# Side-chain swaps in a minibinder against an HTH luxR-type domain-containing protein

The target was an HTH luxR-type domain-containing protein.

Target sequence: MPQGPDGNNRKPGSSSPGSGPFESDVLALLPQLRRYSRSLARSEAEGDDLLQDCVEKALANRRHWRGVNLKAWTYAIMTNLYRNRYRQRARHPAVSIDEAAELPAAEVHGDPLERDRLVAALDSLPEENRAVLMLVIVEGYGYQEVADMLDLPIGTVMSRLSRARQRLRDQLNDSNIISLRRPR

Starting binder sequence: MTKEEIEKTENMAIEALILAYFYKKEAKELPPGSEEAKEAWKMFREARKLADELLEILEEAAKQ

In silico complex, binder last:
Amino acid sequence: MPQGPDGNNRKPGSSSPGSGPFESDVLALLPQLRRYSRSLARSEAEGDDLLQDCVEKALANRRHWRGVNLKAWTYAIMTNLYRNRYRQRARHPAVSIDEAAELPAAEVHGDPLERDRLVAALDSLPEENRAVLMLVIVEGYGYQEVADMLDLPIGTVMSRLSRARQRLRDQLNDSNIISLRRPR
Amino acid sequence: MTKEEIEKTENMAIEALILAYFYKKEAKELPPGSEEAKEAWKMFREARKLADELLEILEEAAKQ
Repeated sequence: MPQGPDGNNRKPGSSSPGSGPFESDVLALLPQLRRYSRSLARSEAEGDDLLQDCVEKALANRRHWRGVNLKAWTYAIMTNLYRNRYRQRARHPAVSIDEAAELPAAEVHGDPLERDRLVAALDSLPEENRAVLMLVIVEGYGYQEVADMLDLPIGTVMSRLSRARQRLRDQLNDSNIISLRRPR
Repeated sequence: MTKEEIEKTENMAIEALILAYFYKKEAKELPPGSEEAKEAWKMFREARKLADELLEILEEAAKQ
């Protein structure tokens, strides 16, 4: 049933996740995106610039978004913008975002040993746990929304998500992918 | 980096890895060479790149 823009255009059962007004969904992410930009940047001003560029890039590419977790999509945009700026400060201001389209695709697959363990960990999860991960992490729904969608108690959603995240954290520590040392 | 910043970066790296996992699964389920598959593979590469950069930040923090 086609629903025009009206006061109830945000009803959860009338459309698929991420199919609502794109600009409104991006604006709803601003607090999260601002927090992320400040975690990447070395100053508040740099973080604000990064946030602005991220939003502009997301809006410019709105027609190419496929309805997958908007938060993760915009995080990817922000990190790419940050990396280009970091490289510019480390060397010279010669790298731009439009030149990053020549990224070395082969290197994305170059470390099968460590990263395949993380994939195997996710594949080993029961489908119910992967569904919670997909809806929360990929689609960006809140815990209660996911609980309603899956007809589960919210505590079950939270415990499944917590277990899945912990399993991945354990893999990161065990695989030596992260040489993270605790403070002495 | 503070303990809070390290934990935040770890969580973001974990989320990026989960995202890469799902984009890769999506890309493999789409017709090879389709525009949708190309976009999913692009998003996979971006998410892996994000994860790699966050992991590098964590590695640098661990050296201090």

All structures and binding outcomes described here were computed, and none was measured.

## F to Y at position 44

Swapping F for Y at position 44, in the binder's second helix, left the predicted stability about the same. F44 had no consistent partner, and Y44 only grazed target D111 and E114. The binder shifted and its K24 formed a salt bridge with target D111, without a net benefit. The starting design remained the template, the best design so far and the basis for the next variant.

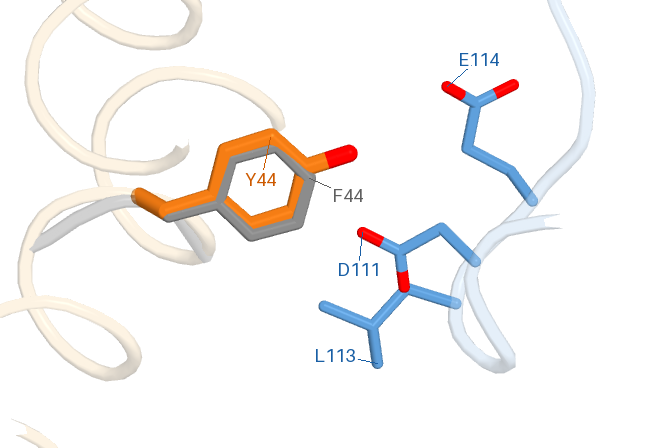
F to Y at binder position 44, with the old side chain in gray, the new one in orange, and target D111, L113 and E114 in blue. The close-ups each come from a single predicted structure, whose polar contacts are dashed; the discussion ignores those that don't recur across predictions.

## E to D at position 53

The calculation was indifferent to E to D at position 53, and the template was kept. This swap shortened an acidic side chain in the second helix, and neither version engaged the target steadily. The binder moved and its R48 stopped packing against target R115, at no evident cost.

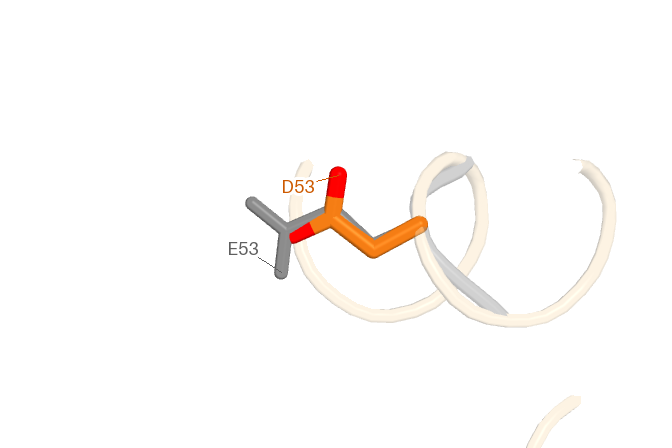
E to D at binder position 53, with no target residue near enough to be drawn.

## F to K at position 22

F to K at position 22, in the first helix, was predicted to destabilize the complex and was not kept. The F22 ring had rested against target L133, M134 and V138, whereas the variant could not be placed reliably. A flexible, charged side chain was probably a poor substitute on this hydrophobic patch, where it would have to shed water.

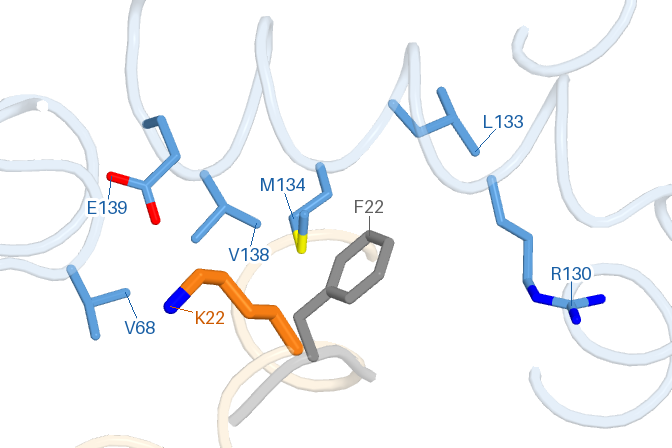
F to K at binder position 22, overlaid on the template's pose near target L133, M134 and V138.

## A to K at position 20

The calculation favored A to K at position 20, and this variant became the template. A20, in the first helix, had made no stable contact, while the longer K20 just reached target R115. Brushing another positive residue was unlikely to help in itself. However, the binder also shifted, and its R48 left the vicinity of target R115, so relief of that repulsion may have contributed.

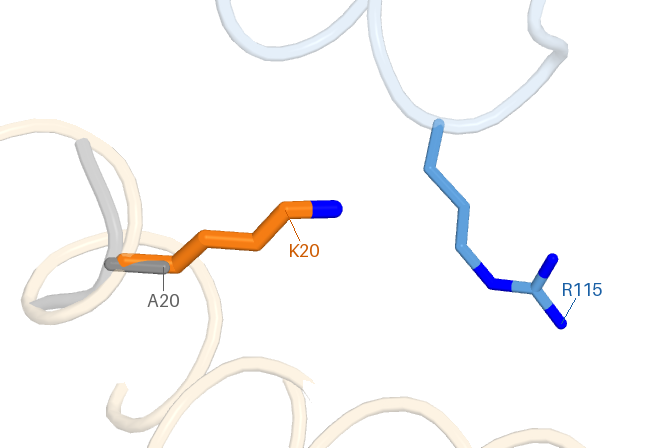
A to K at binder position 20, beside target R115.

## E to K at position 15

Reversing a charge in the first helix, E to K at position 15, was disfavored by the calculation. E15 had packed against target I137 and formed a salt bridge with target R165. K15 lay against target I137 and V138 but could not pair with the arginine, a likely reason for the decline. In the altered pose, binder E29 gained a salt bridge with target R38, but binder N11 lost its hydrogen bond to target R169, and binder I18 and L19 came away from target I137. The template kept E15.

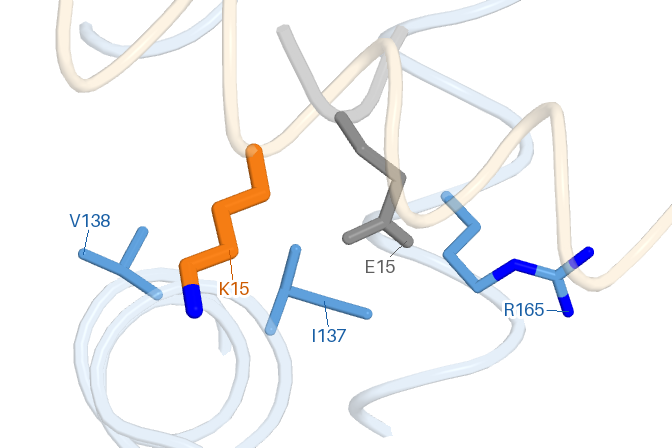
E to K at binder position 15, with target I137, V138 and R165.

## Y to R at position 21

A less stable complex was predicted for Y to R at position 21, so the template stood. In the first helix, Y21 had packed against target V119, L122 and D123 and formed a hydrogen bond with that aspartate. No dependable pose emerged with R21. Although arginine can pair with an acid, it presumably could not replace the aromatic ring against the nonpolar residues.

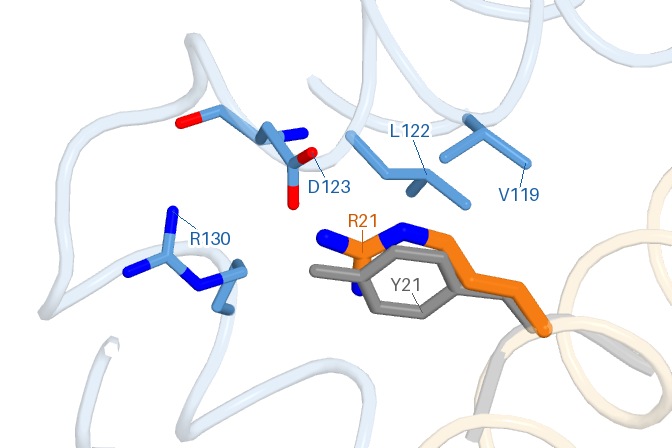
Y to R at binder position 21, overlaid on the template's pose with target V119, L122, D123 and R130.

## E to A at position 35

E to A at position 35 made no appreciable difference to the prediction and was not carried forward. The pose shifted, but neither side chain at this second-helix site made a lasting target contact, which suggested that the charge mattered little to the interface.

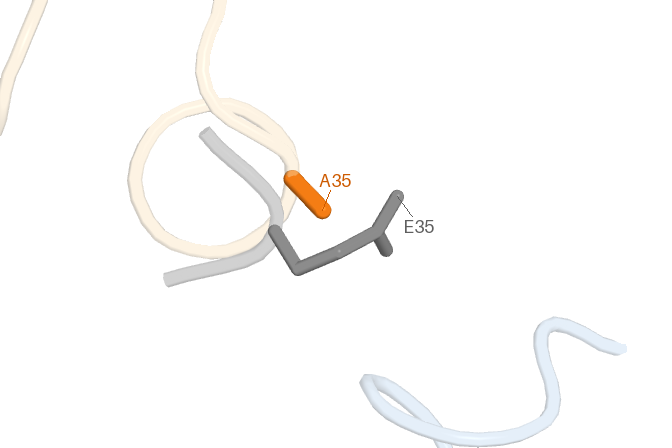
E to A at binder position 35, with no target residue within drawing range.

## I to F at position 14 and Y to F at position 23

Together, I to F at position 14 and Y to F at position 23 were predicted to destabilize the complex greatly, and both were dropped. In the template's first helix, I14 had sat against target L168 and R169, and Y23 against target V138. The variant had no trustworthy pose. A rigid ring at position 14 may have crowded the target helix, but that effect could not be separated from losing the hydroxyl at position 23.

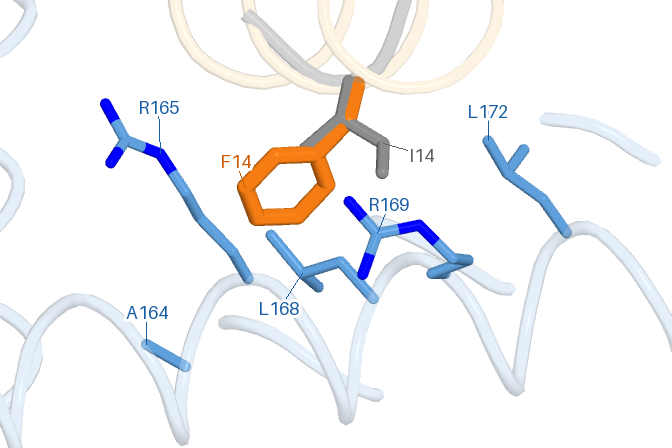
I to F at binder position 14, overlaid on the template's pose near target R165, L168, R169 and L172.

## L to Y at position 55

L to Y at position 55 was predicted to stabilize the complex greatly, and it joined K20 in the template. L55, in the second helix, had only skimmed target L172. The larger Y55 lightly touched L180, R181 and R182 near the target's C terminus.

These faint contacts hardly explained so large a gain, which may have come from the accompanying shift in pose. Binder E7 gained packing and a salt bridge with target R169, and binder N11 settled against target R165. In exchange, binder L17 left target L118, and binder I18 left target I137 and L168.

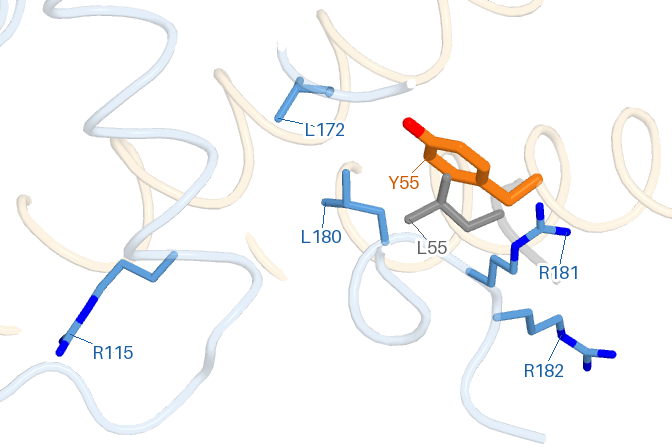
L to Y at binder position 55, with target R115, L172, L180, R181 and R182.

## E to Q at position 10

The calculation strongly disfavored E to Q at position 10, and the template was unchanged. E10, in the first helix, had lain against target R169 and formed a hydrogen bond with target N173. The variant's placement was uncertain. Glutamine has a similar shape but no charge, so weaker attraction to target R169 was a plausible cause, at least in this template.

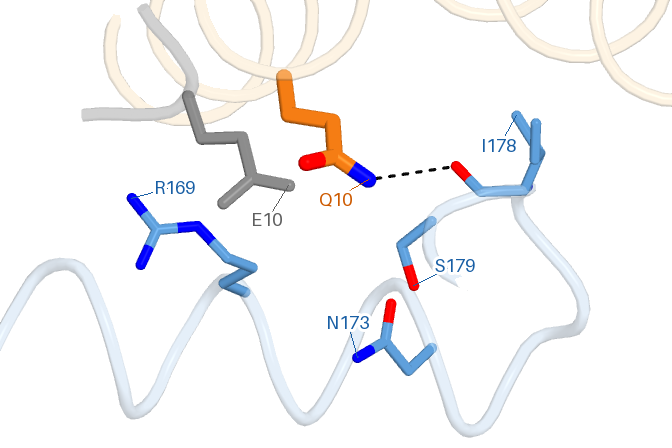
E to Q at binder position 10, with target R169, N173, I178 and S179.

## L to I at position 19

A large loss of stability was predicted for L to I at position 19, which was discarded. Both isomers packed against target I137 and V138 from the first helix, so the local contacts did not explain it. The binder did move, undoing the changes that had accompanied Y55. Its L17 and I18 recovered their earlier packing, while its E7 lost target R169 and its N11 lost target R165. Branching closer to the backbone may have pushed the helix out of the better arrangement.

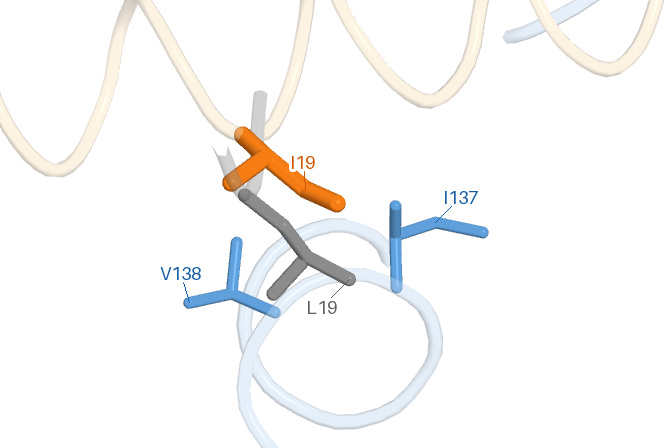
L to I at binder position 19, with target I137 and V138.

## E to Q at position 10 and L to I at position 19

Combining E to Q at position 10 with L to I at position 19 was strongly disfavored by the calculation. Q10 kept the hydrogen bond to target N173 but packed against target I178 instead of R169, and I19 made only glancing contact with target I137 and V138. As with I19 alone, binder L17 and I18 regained packing while binder E7 and N11 lost contacts with the target arginines. Neither swap rescued the other, and neither was kept.

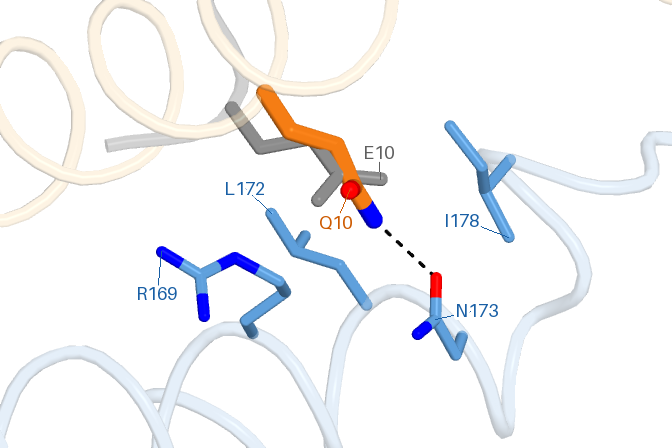
E to Q at binder position 10, with target R169, L172, N173 and I178.

## I to V at position 14 and Y to R at position 23

The pairing of I to V at position 14 with Y to R at position 23 was predicted to stabilize the complex, and both swaps entered the template. The smaller V14 still met target L168 and L172, and exchanged target R169 for I178. Y23 had scarcely reached target R35, whereas R23 packed against it despite their like charges and formed a hydrogen bond with the backbone of target V138.

Binder E26 gained a salt bridge with target R35, possibly offsetting that repulsion. Binder L19 withdrew from target I137 and V138, which gained contacts with binder I18 and F22, respectively. Neither swap was examined alone, so the gain belonged to the pair.

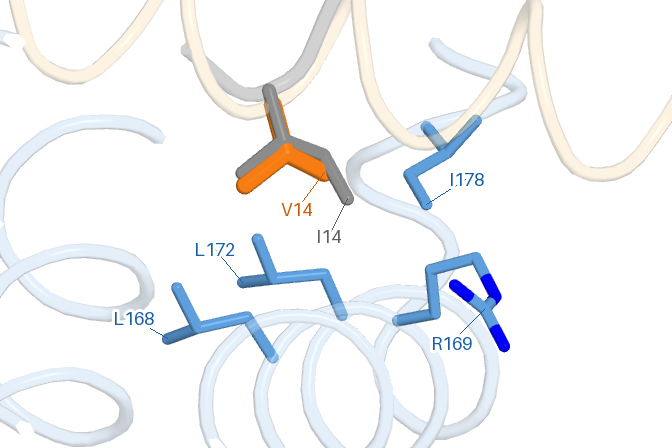
I to V at binder position 14, with target L168, R169, L172 and I178.

## E to D at position 15 and A to G at position 27

With E to D at position 15 and A to G at position 27, the complex was predicted to be much less stable, and the template was retained. E15 had contacted target I137 and paired with target R165, while A27 had no regular partner. The variant yielded no credible pose. A shorter acid might have strained the salt bridge, or the flexible glycine might have loosened the first helix, but this variant could not distinguish the two.

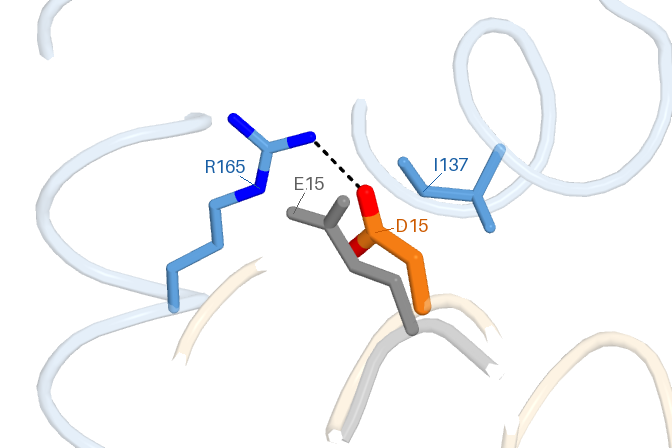
E to D at binder position 15, with target I137 and R165.

## I to T at position 18

I to T at position 18 was neither favored nor disfavored by the calculation, so the template kept I18. That first-helix residue had packed against target L122, L133 and I137, whereas the smaller, more polar T18 met target M134. The contacts did not reveal why giving up the earlier hydrophobic packing cost so little.

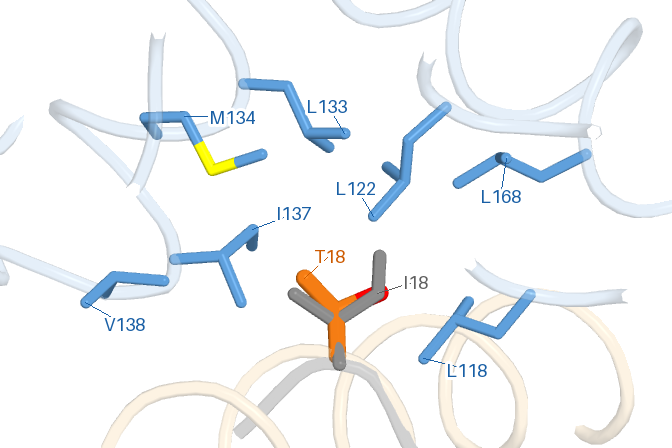
I to T at binder position 18, among target residues including L122, L133, M134 and I137.

## E to Q at position 10 and E to D at position 15

Predicted stability held level with E to Q at position 10 and E to D at position 15, and the template stayed as it was. Q10 gave up the salt bridge that E10 now made with target R169, but packed against target R169 and I178. D15 preserved both the contact with target I137 and the salt bridge with target R165. Binder V14 traded target L172 for R169, and binder L58 reached target I178.

The need for a charge at position 10 thus appeared to depend on the surrounding sequence. The tolerance of D15 also pointed toward G27 as the liability in the earlier pair, although that swap was never isolated.

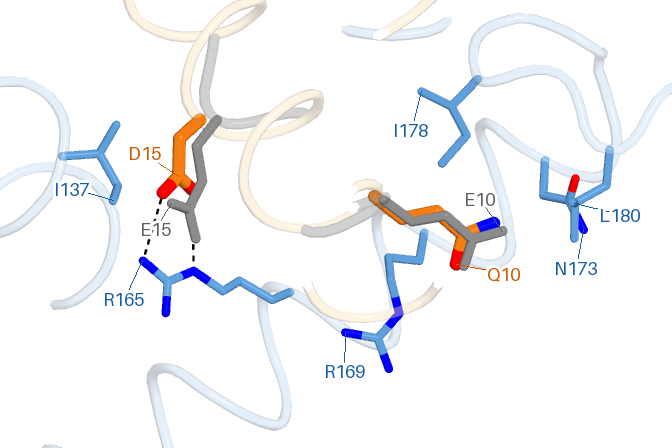
E to Q at binder position 10 and E to D at position 15, with target I137, R165, R169, N173, I178 and L180.

## The resulting design and the target's preferences

The best design carried I to V at position 14, A to K at position 20, Y to R at position 23 and L to Y at position 55. The calculation strongly favored it over the starting design, and its interface was modelled with confidence.

Final binder sequence: MTKEEIEKTENMAVEALILKYFRKKEAKELPPGSEEAKEAWKMFREARKLADELYEILEEAAKQ

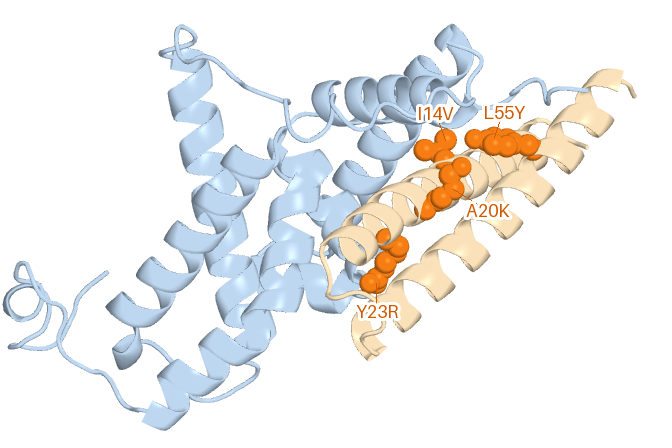
The whole final complex, with the target in pale blue, the binder in pale orange and the side chains that differ from the start as orange spheres.

The predictions favored an interface carried mainly by the binder's first helix, with a largely nonpolar center. A compact aliphatic residue at position 14 fitted target L168, L172 and I178. Aromatic rings suited position 21, against target R115, L118 and V119, and position 22, against target S39, L122, M134 and V138. Position 18 accepted either I or T. In the second helix, Y was much preferred to L at position 55, where it finally rested on target I178 and L180.

Around this center, the favored design mostly complemented the target's charges. Binder E7 and E10 paired with target R169, to which binder N11 also formed a hydrogen bond, and an acid at position 15 paired with target R165. Binder E26 and E29 met target R35 and R38, binder K20 and K25 met target E114 and E102, and binder R23 reached the backbone of target V138.

The predictions argued against a positive side chain at position 15, 21 or 22, and against I in place of L at position 19. They also disfavored F14 combined with F23, and D15 combined with G27. E was the safer choice at position 10, since Q was tolerated only alongside D15 in the last template. The swaps at positions 35, 44 and 53, which had little or no contact with the target, offered no predicted gain.